# Changes to a minibinder against an NlpC family hydrolase

The target is a cell wall-associated NlpC family hydrolase from Nocardiopsaceae.

Target sequence: MAAVVTASIAGHEPTDHAETRIGDDAHHGGGHGATAAQWALGHVGKPYVWGGTGPHGFDCSGLVMRAWQHAGTDIPRVTTDQYRIGTPVPLDRLRPGDLLFYDTGGPGGAPAHVTMYVGDGQMVNAPSSGKTIRVEPVESAYYGPLFMGARRP

Starting binder sequence: RRELFEKILKEVEKIESLEEFLEYVEKIQKEYGSDPVASDAIHFAIQTKFLPEHLEYLERVLR

Every structure and effect on binding described here is computed, not measured.

## Glutamine 47 to histidine

Does the glutamine 47 to histidine candidate bind worse than its parent, the starting design?

Prediction: Yes, far worse. Gln47, in the binder's third helix, hydrogen-bonds to target Ser61, Thr79 and the Arg77 backbone, and rests against Val78. Histidine's rigid ring may be unable to reproduce this network, though the candidate cannot be placed reliably on the target.

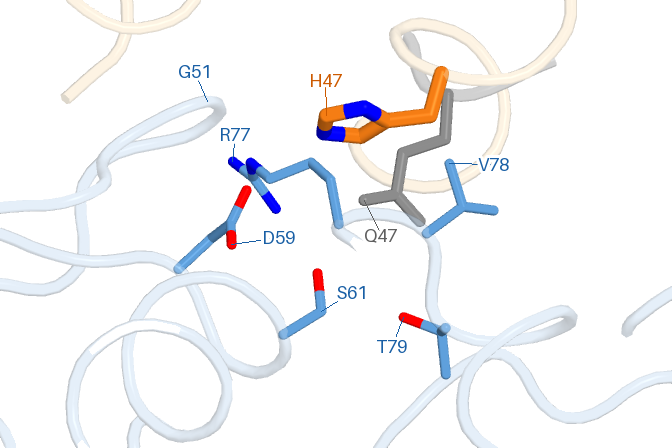
Glutamine 47 (gray) to histidine (orange), overlaid on the parent's pose, with target residues including Ser61 and Thr79 in blue. Each close-up shows one of several predicted models, with close polar atoms joined by dashes; the text counts only contacts that most of the models share.

## Glutamine 47 to serine, leucine 55 to glutamine

Do these two changes leave binding better or worse?

Prediction: Much worse. Serine is probably too short for Gln47's hydrogen bonds, but binder Leu55, which lies against target Arg77, changes too. No dependable pose emerges, and neither change can be blamed alone.

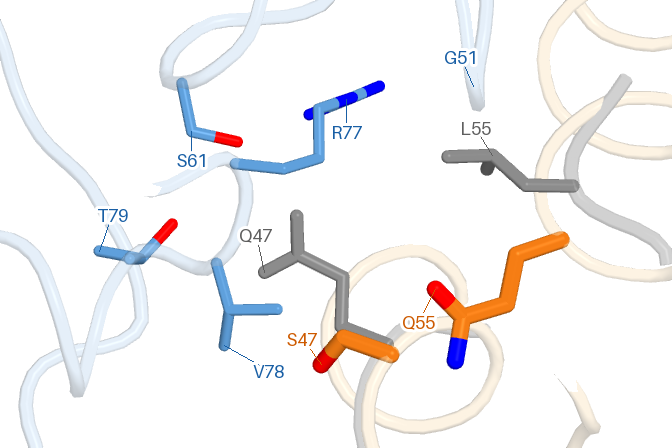
Glutamine 47 to serine and leucine 55 to glutamine, overlaid on the parent's pose near target Ser61, Arg77 and Thr79.

## Leucine 55 to glutamate

Does leucine 55 to glutamate hurt binding?

Prediction: Yes, badly. This third-helix position trades packing against target Arg77 for a salt bridge with it. That pairing looks favorable, so the contacts do not explain the loss. The starting design remains the parent.

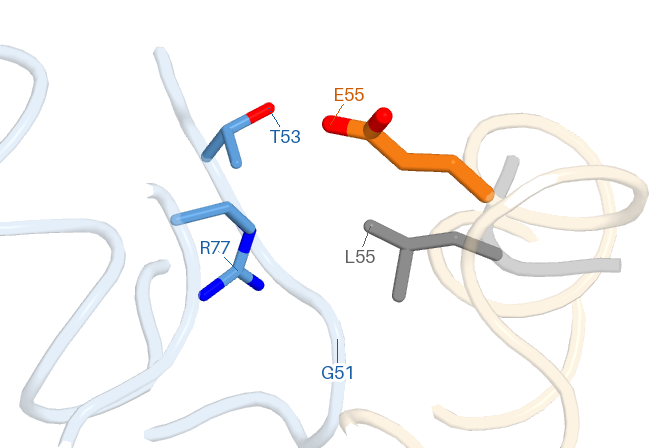
Leucine 55 to glutamate, with target Gly51, Thr53 and Arg77.

## Phenylalanine 50 to tyrosine, histidine 54 to tyrosine

Is the candidate with both tyrosines worse at binding than the parent?

Prediction: No, it's better, and both are carried forward. Binder position 50 makes no lasting target contact either way. Tyr54, unlike histidine, reaches from the third helix to target Trp50 and Gly51, plausibly because its larger ring covers more surface. Binder Leu58 also gains contact with target Val49 and Gly51, while binder Leu55 and Glu59 lose some packing. This candidate cannot separate the two changes.

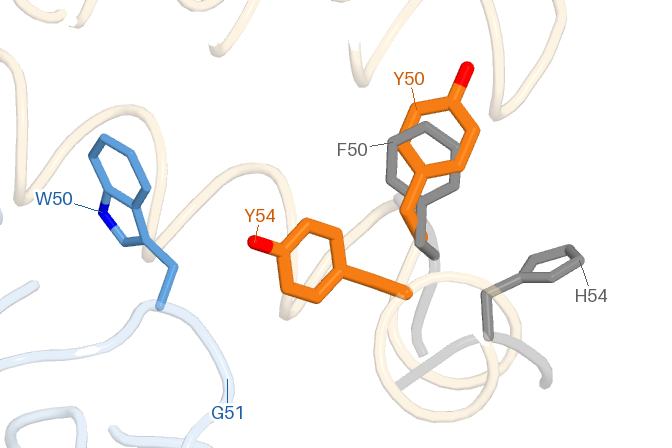
Phenylalanine 50 to tyrosine and histidine 54 to tyrosine, with target Trp50 and Gly51.

## Aspartate 40 to leucine

With aspartate 40 changed to leucine, does the candidate bind better or worse than the parent?

Prediction: Far worse, and the parent stays. Asp40, in the binder's third helix, hydrogen-bonds to target Thr104 and His113 and touches Ala112. Leucine's side chain cannot form hydrogen bonds, a likely cause, although the candidate's pose is too uncertain to interpret.

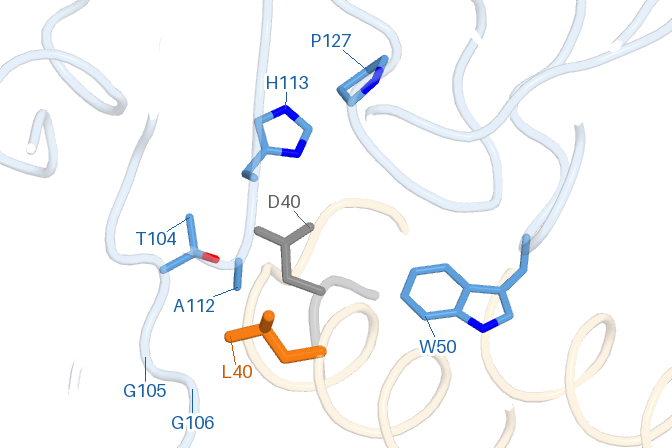
Aspartate 40 to leucine, with target Thr104, Ala112 and His113.

## Leucine 55 to glutamate, alongside the tyrosines

With binder Tyr50 and Tyr54 present, does leucine 55 to glutamate hurt binding?

Prediction: No, it helps, and Glu55 joins the parent. Leucine here touches target Gly51, whereas glutamate lies against target Arg77 and pairs with its positive charge. The same salt bridge accompanies a large loss in the starting design, so context matters. Perhaps the tyrosines seat the helix in a way that makes the pairing worthwhile.

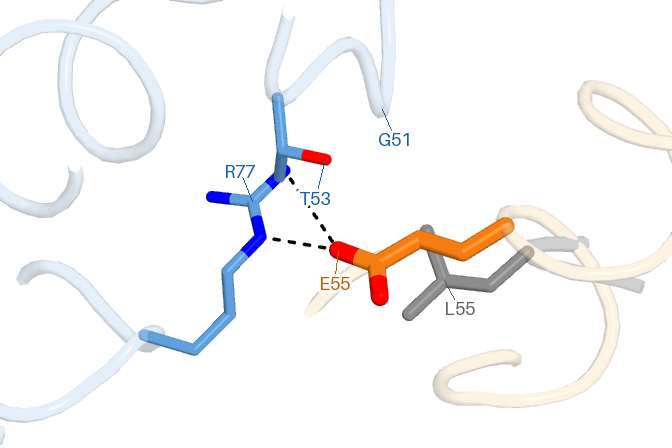
Leucine 55 to glutamate, beside target Gly51, Thr53 and Arg77.

## Tyrosine 54 to histidine

Does the tyrosine 54 to histidine candidate bind worse than the parent?

Prediction: Yes, much worse, so Tyr54 stays. Histidine gives up the packing against target Trp50 and Gly51, and other contacts shift, with binder Leu58 leaving target Val49. Because binder Tyr50 remains, this isolates the value of Tyr54, at least when Glu55 is its neighbor.

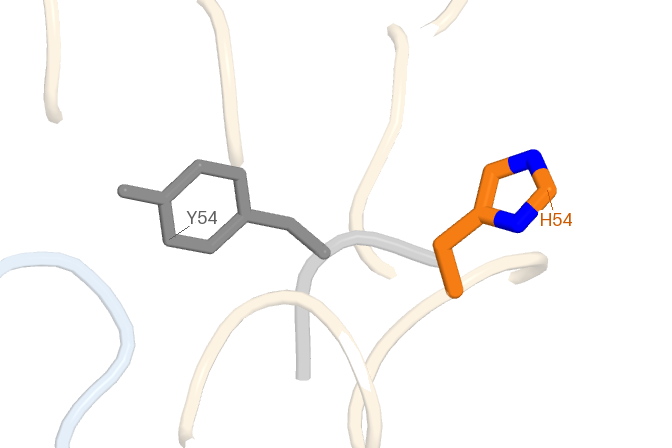
Tyrosine 54 to histidine, with the parent overlaid on the candidate's pose and no target residue near enough to draw.

## Arginine 2 to threonine, phenylalanine 5 to isoleucine

Is binding better or worse with these first-helix changes?

Prediction: Far worse, and neither is kept. Binder Arg2's salt bridge to target Asp103 disappears. Binder Phe5 spans target Thr104, Gly105, Gly106 and Ala112, while isoleucine reaches only Gly105. A flat ring probably suits this glycine-rich loop, but either change could account for the loss.

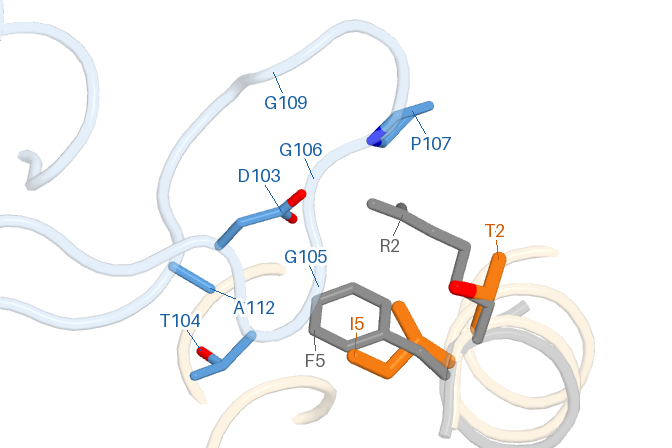
Arginine 2 to threonine and phenylalanine 5 to isoleucine, with target Asp103 through Pro107 and Ala112.

## Aspartate 40 to serine, glutamine 47 to glutamate

Does this pair of changes harm binding?

Prediction: Yes, binding suffers, and both are dropped. Binder Ser40 keeps a hydrogen bond to target Thr104 but loses His113. Binder Glu47 still bonds to target Ser61 and Thr79, but not to the Arg77 backbone, possibly because it lacks glutamine's hydrogen-bond donor. Either loss may matter.

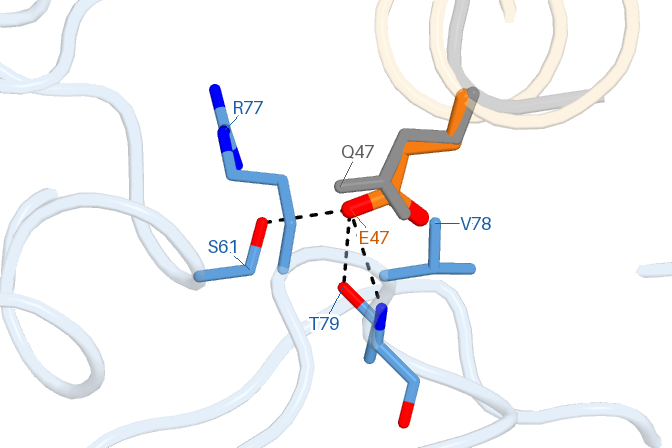
Glutamine 47 to glutamate, with target Ser61, Arg77, Val78 and Thr79.

## Glutamate 56 to lysine

Is the glutamate 56 to lysine candidate a weaker binder than the parent?

Prediction: No, they're comparable, and the parent stands. Neither side chain at this third-helix position consistently touches the target, which probably explains why reversing the charge matters so little.

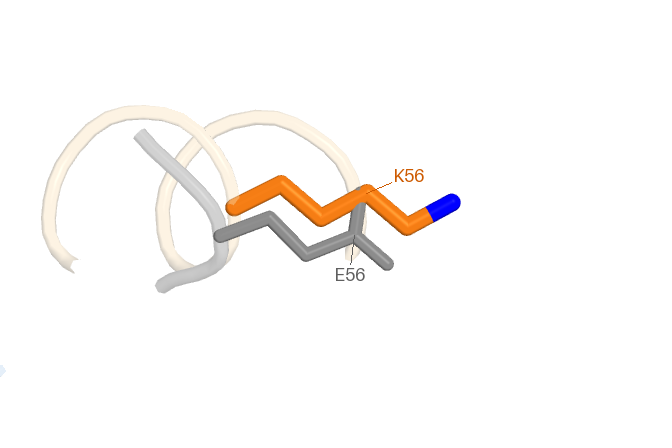
Glutamate 56 to lysine, with no target residue close enough to show.

## Serine 39 to glycine

Does serine 39 to glycine leave binding better or worse?

Prediction: Worse, so serine stays. From the third helix, Ser39 hydrogen-bonds to target Trp50 and the Ser129 backbone and nestles against Trp50 and Ser128. Glycine retains only the bond from its own backbone to Trp50, and its flexibility may also loosen the helix.

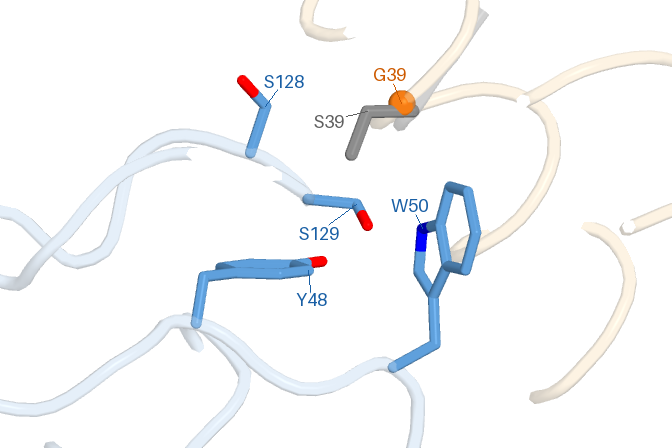
Serine 39 to glycine, with target Tyr48, Trp50, Ser128 and Ser129.

## Isoleucine 46 to phenylalanine

Does isoleucine 46 to phenylalanine hurt binding?

Prediction: Yes, severely, and it is not kept. The ring preserves this third-helix position's contact with target Trp50 and adds Gly51, and binder Phe21 and Leu22 now meet Trp50 too. However, binder Ser39 loses its hydrogen bonds to that tryptophan, and binder Gln29 its packing. The extra bulk seems to disturb the fit despite the new contacts.

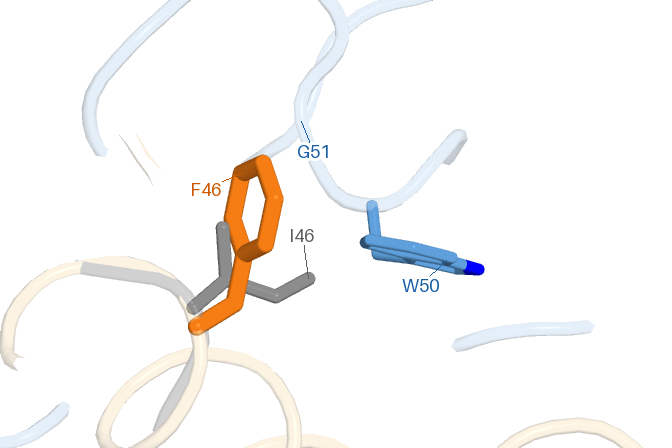
Isoleucine 46 to phenylalanine, with target Trp50 and Gly51.

## Leucine 18 to phenylalanine

Does the leucine 18 to phenylalanine candidate bind worse than the parent?

Prediction: No, it's better, and it becomes the parent. Neither residue at this second-helix position stays in touch with the target. Elsewhere, binder Arg2 loses a hydrogen bond to target Gly106, and binder Tyr54 leaves target Gly51. The contacts do not explain the gain, though better packing within the binder is possible.

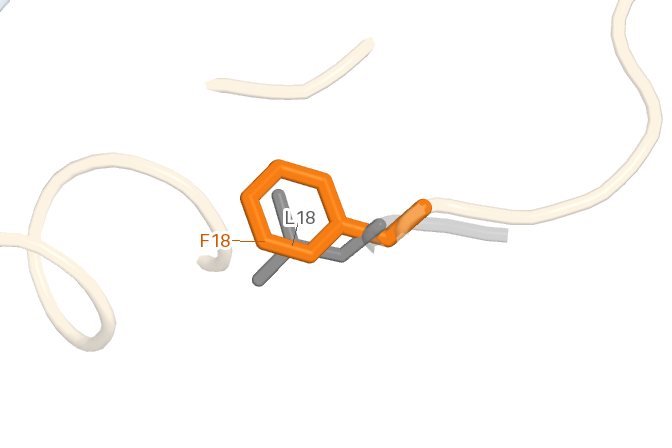
Leucine 18 to phenylalanine, with no target residue near enough to appear.

## Isoleucine 42 to alanine

Is binding better or worse after isoleucine 42 to alanine?

Prediction: Much worse, so isoleucine stays. Both residues touch target Trp50 from the third helix, but alanine's lone methyl group presumably buries far less of the broad indole ring.

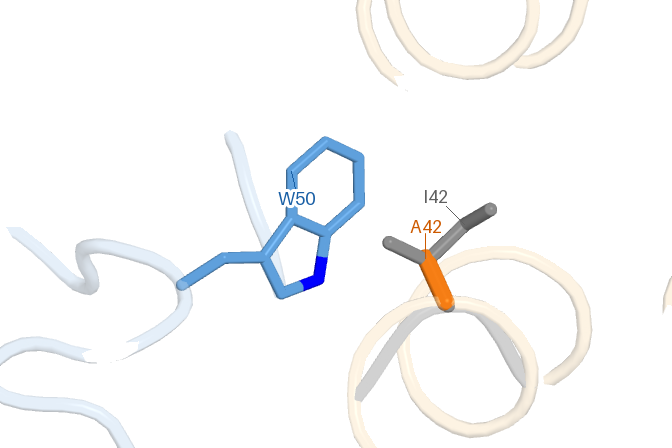
Isoleucine 42 to alanine, beside target Trp50.

## Arginine 2 to serine, glycine 33 to tyrosine

Do these changes together weaken binding?

Prediction: No, they're essentially neutral, and the parent is retained. Binder Ser2 gives up the salt bridge to target Asp103 and only grazes Gly105. In a binder loop, Tyr33 rests on target Gly130, whereas glycine merely brushes Ser129. The salt bridge may be dispensable, or the tyrosine may offset its loss.

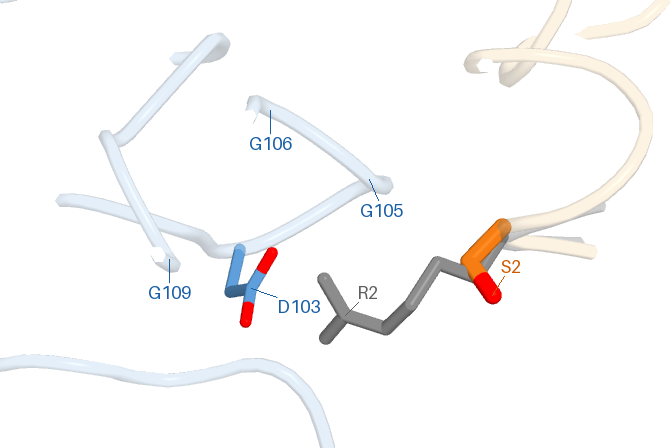
Arginine 2 to serine, with target Asp103, Gly105 and Gly106.

## Aspartate 40 to lysine

Is the aspartate 40 to lysine candidate worse at binding than the parent?

Prediction: Yes, worse, and aspartate stays. Lysine hydrogen-bonds to target His113 and the Pro127 backbone but no longer to Thr104. Binder Gln29 and Ser34 also lose their bonds to target Ser129 and Ser128. Taken with the leucine and serine candidates, this suggests a preference for a short polar group that bridges Thr104 and His113.

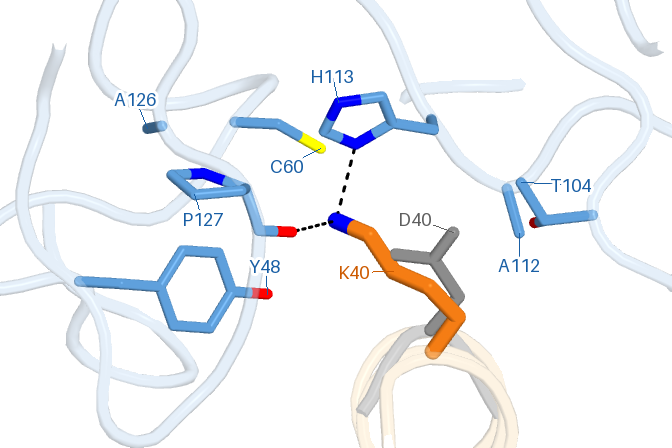
Aspartate 40 to lysine, with target Thr104, His113 and Pro127.

## What does this target want from a binder?

The best design overall: RRELFEKILKEVEKIESFEEFLEYVEKIQKEYGSDPVASDAIHFAIQTKYLPEYEEYLERVLR

It carries leucine 18 to phenylalanine, phenylalanine 50 to tyrosine, histidine 54 to tyrosine and leucine 55 to glutamate, and is predicted to bind far better than the starting design.

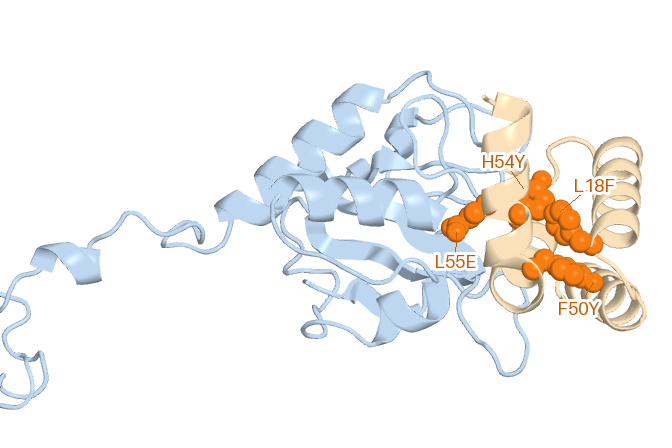
The final complex, with the target pale blue, the binder pale orange and the changed side chains as orange spheres.

The predictions favor an interface carried mainly by the binder's third helix. Around target Trp50, they favor small, polar Ser39, branched hydrophobic Ile42 and Ile46, and aromatic Tyr54. For hydrogen bonding, they favor binder Asp40 against target Thr104 and His113, and binder Gln47 against target Ser61, Thr79 and the Arg77 backbone. Binder Glu55, opposite target Arg77, is favored only once the tyrosines are present. Elsewhere in the binder, Phe18 appears to help indirectly, Phe5 is probably worth keeping, and position 56 tolerates either charge.

The predictions argue against shrinking binder positions 39 or 42, putting a bulky ring at 46, returning to histidine at 54, or disturbing the hydrogen bonds at 40 and 47.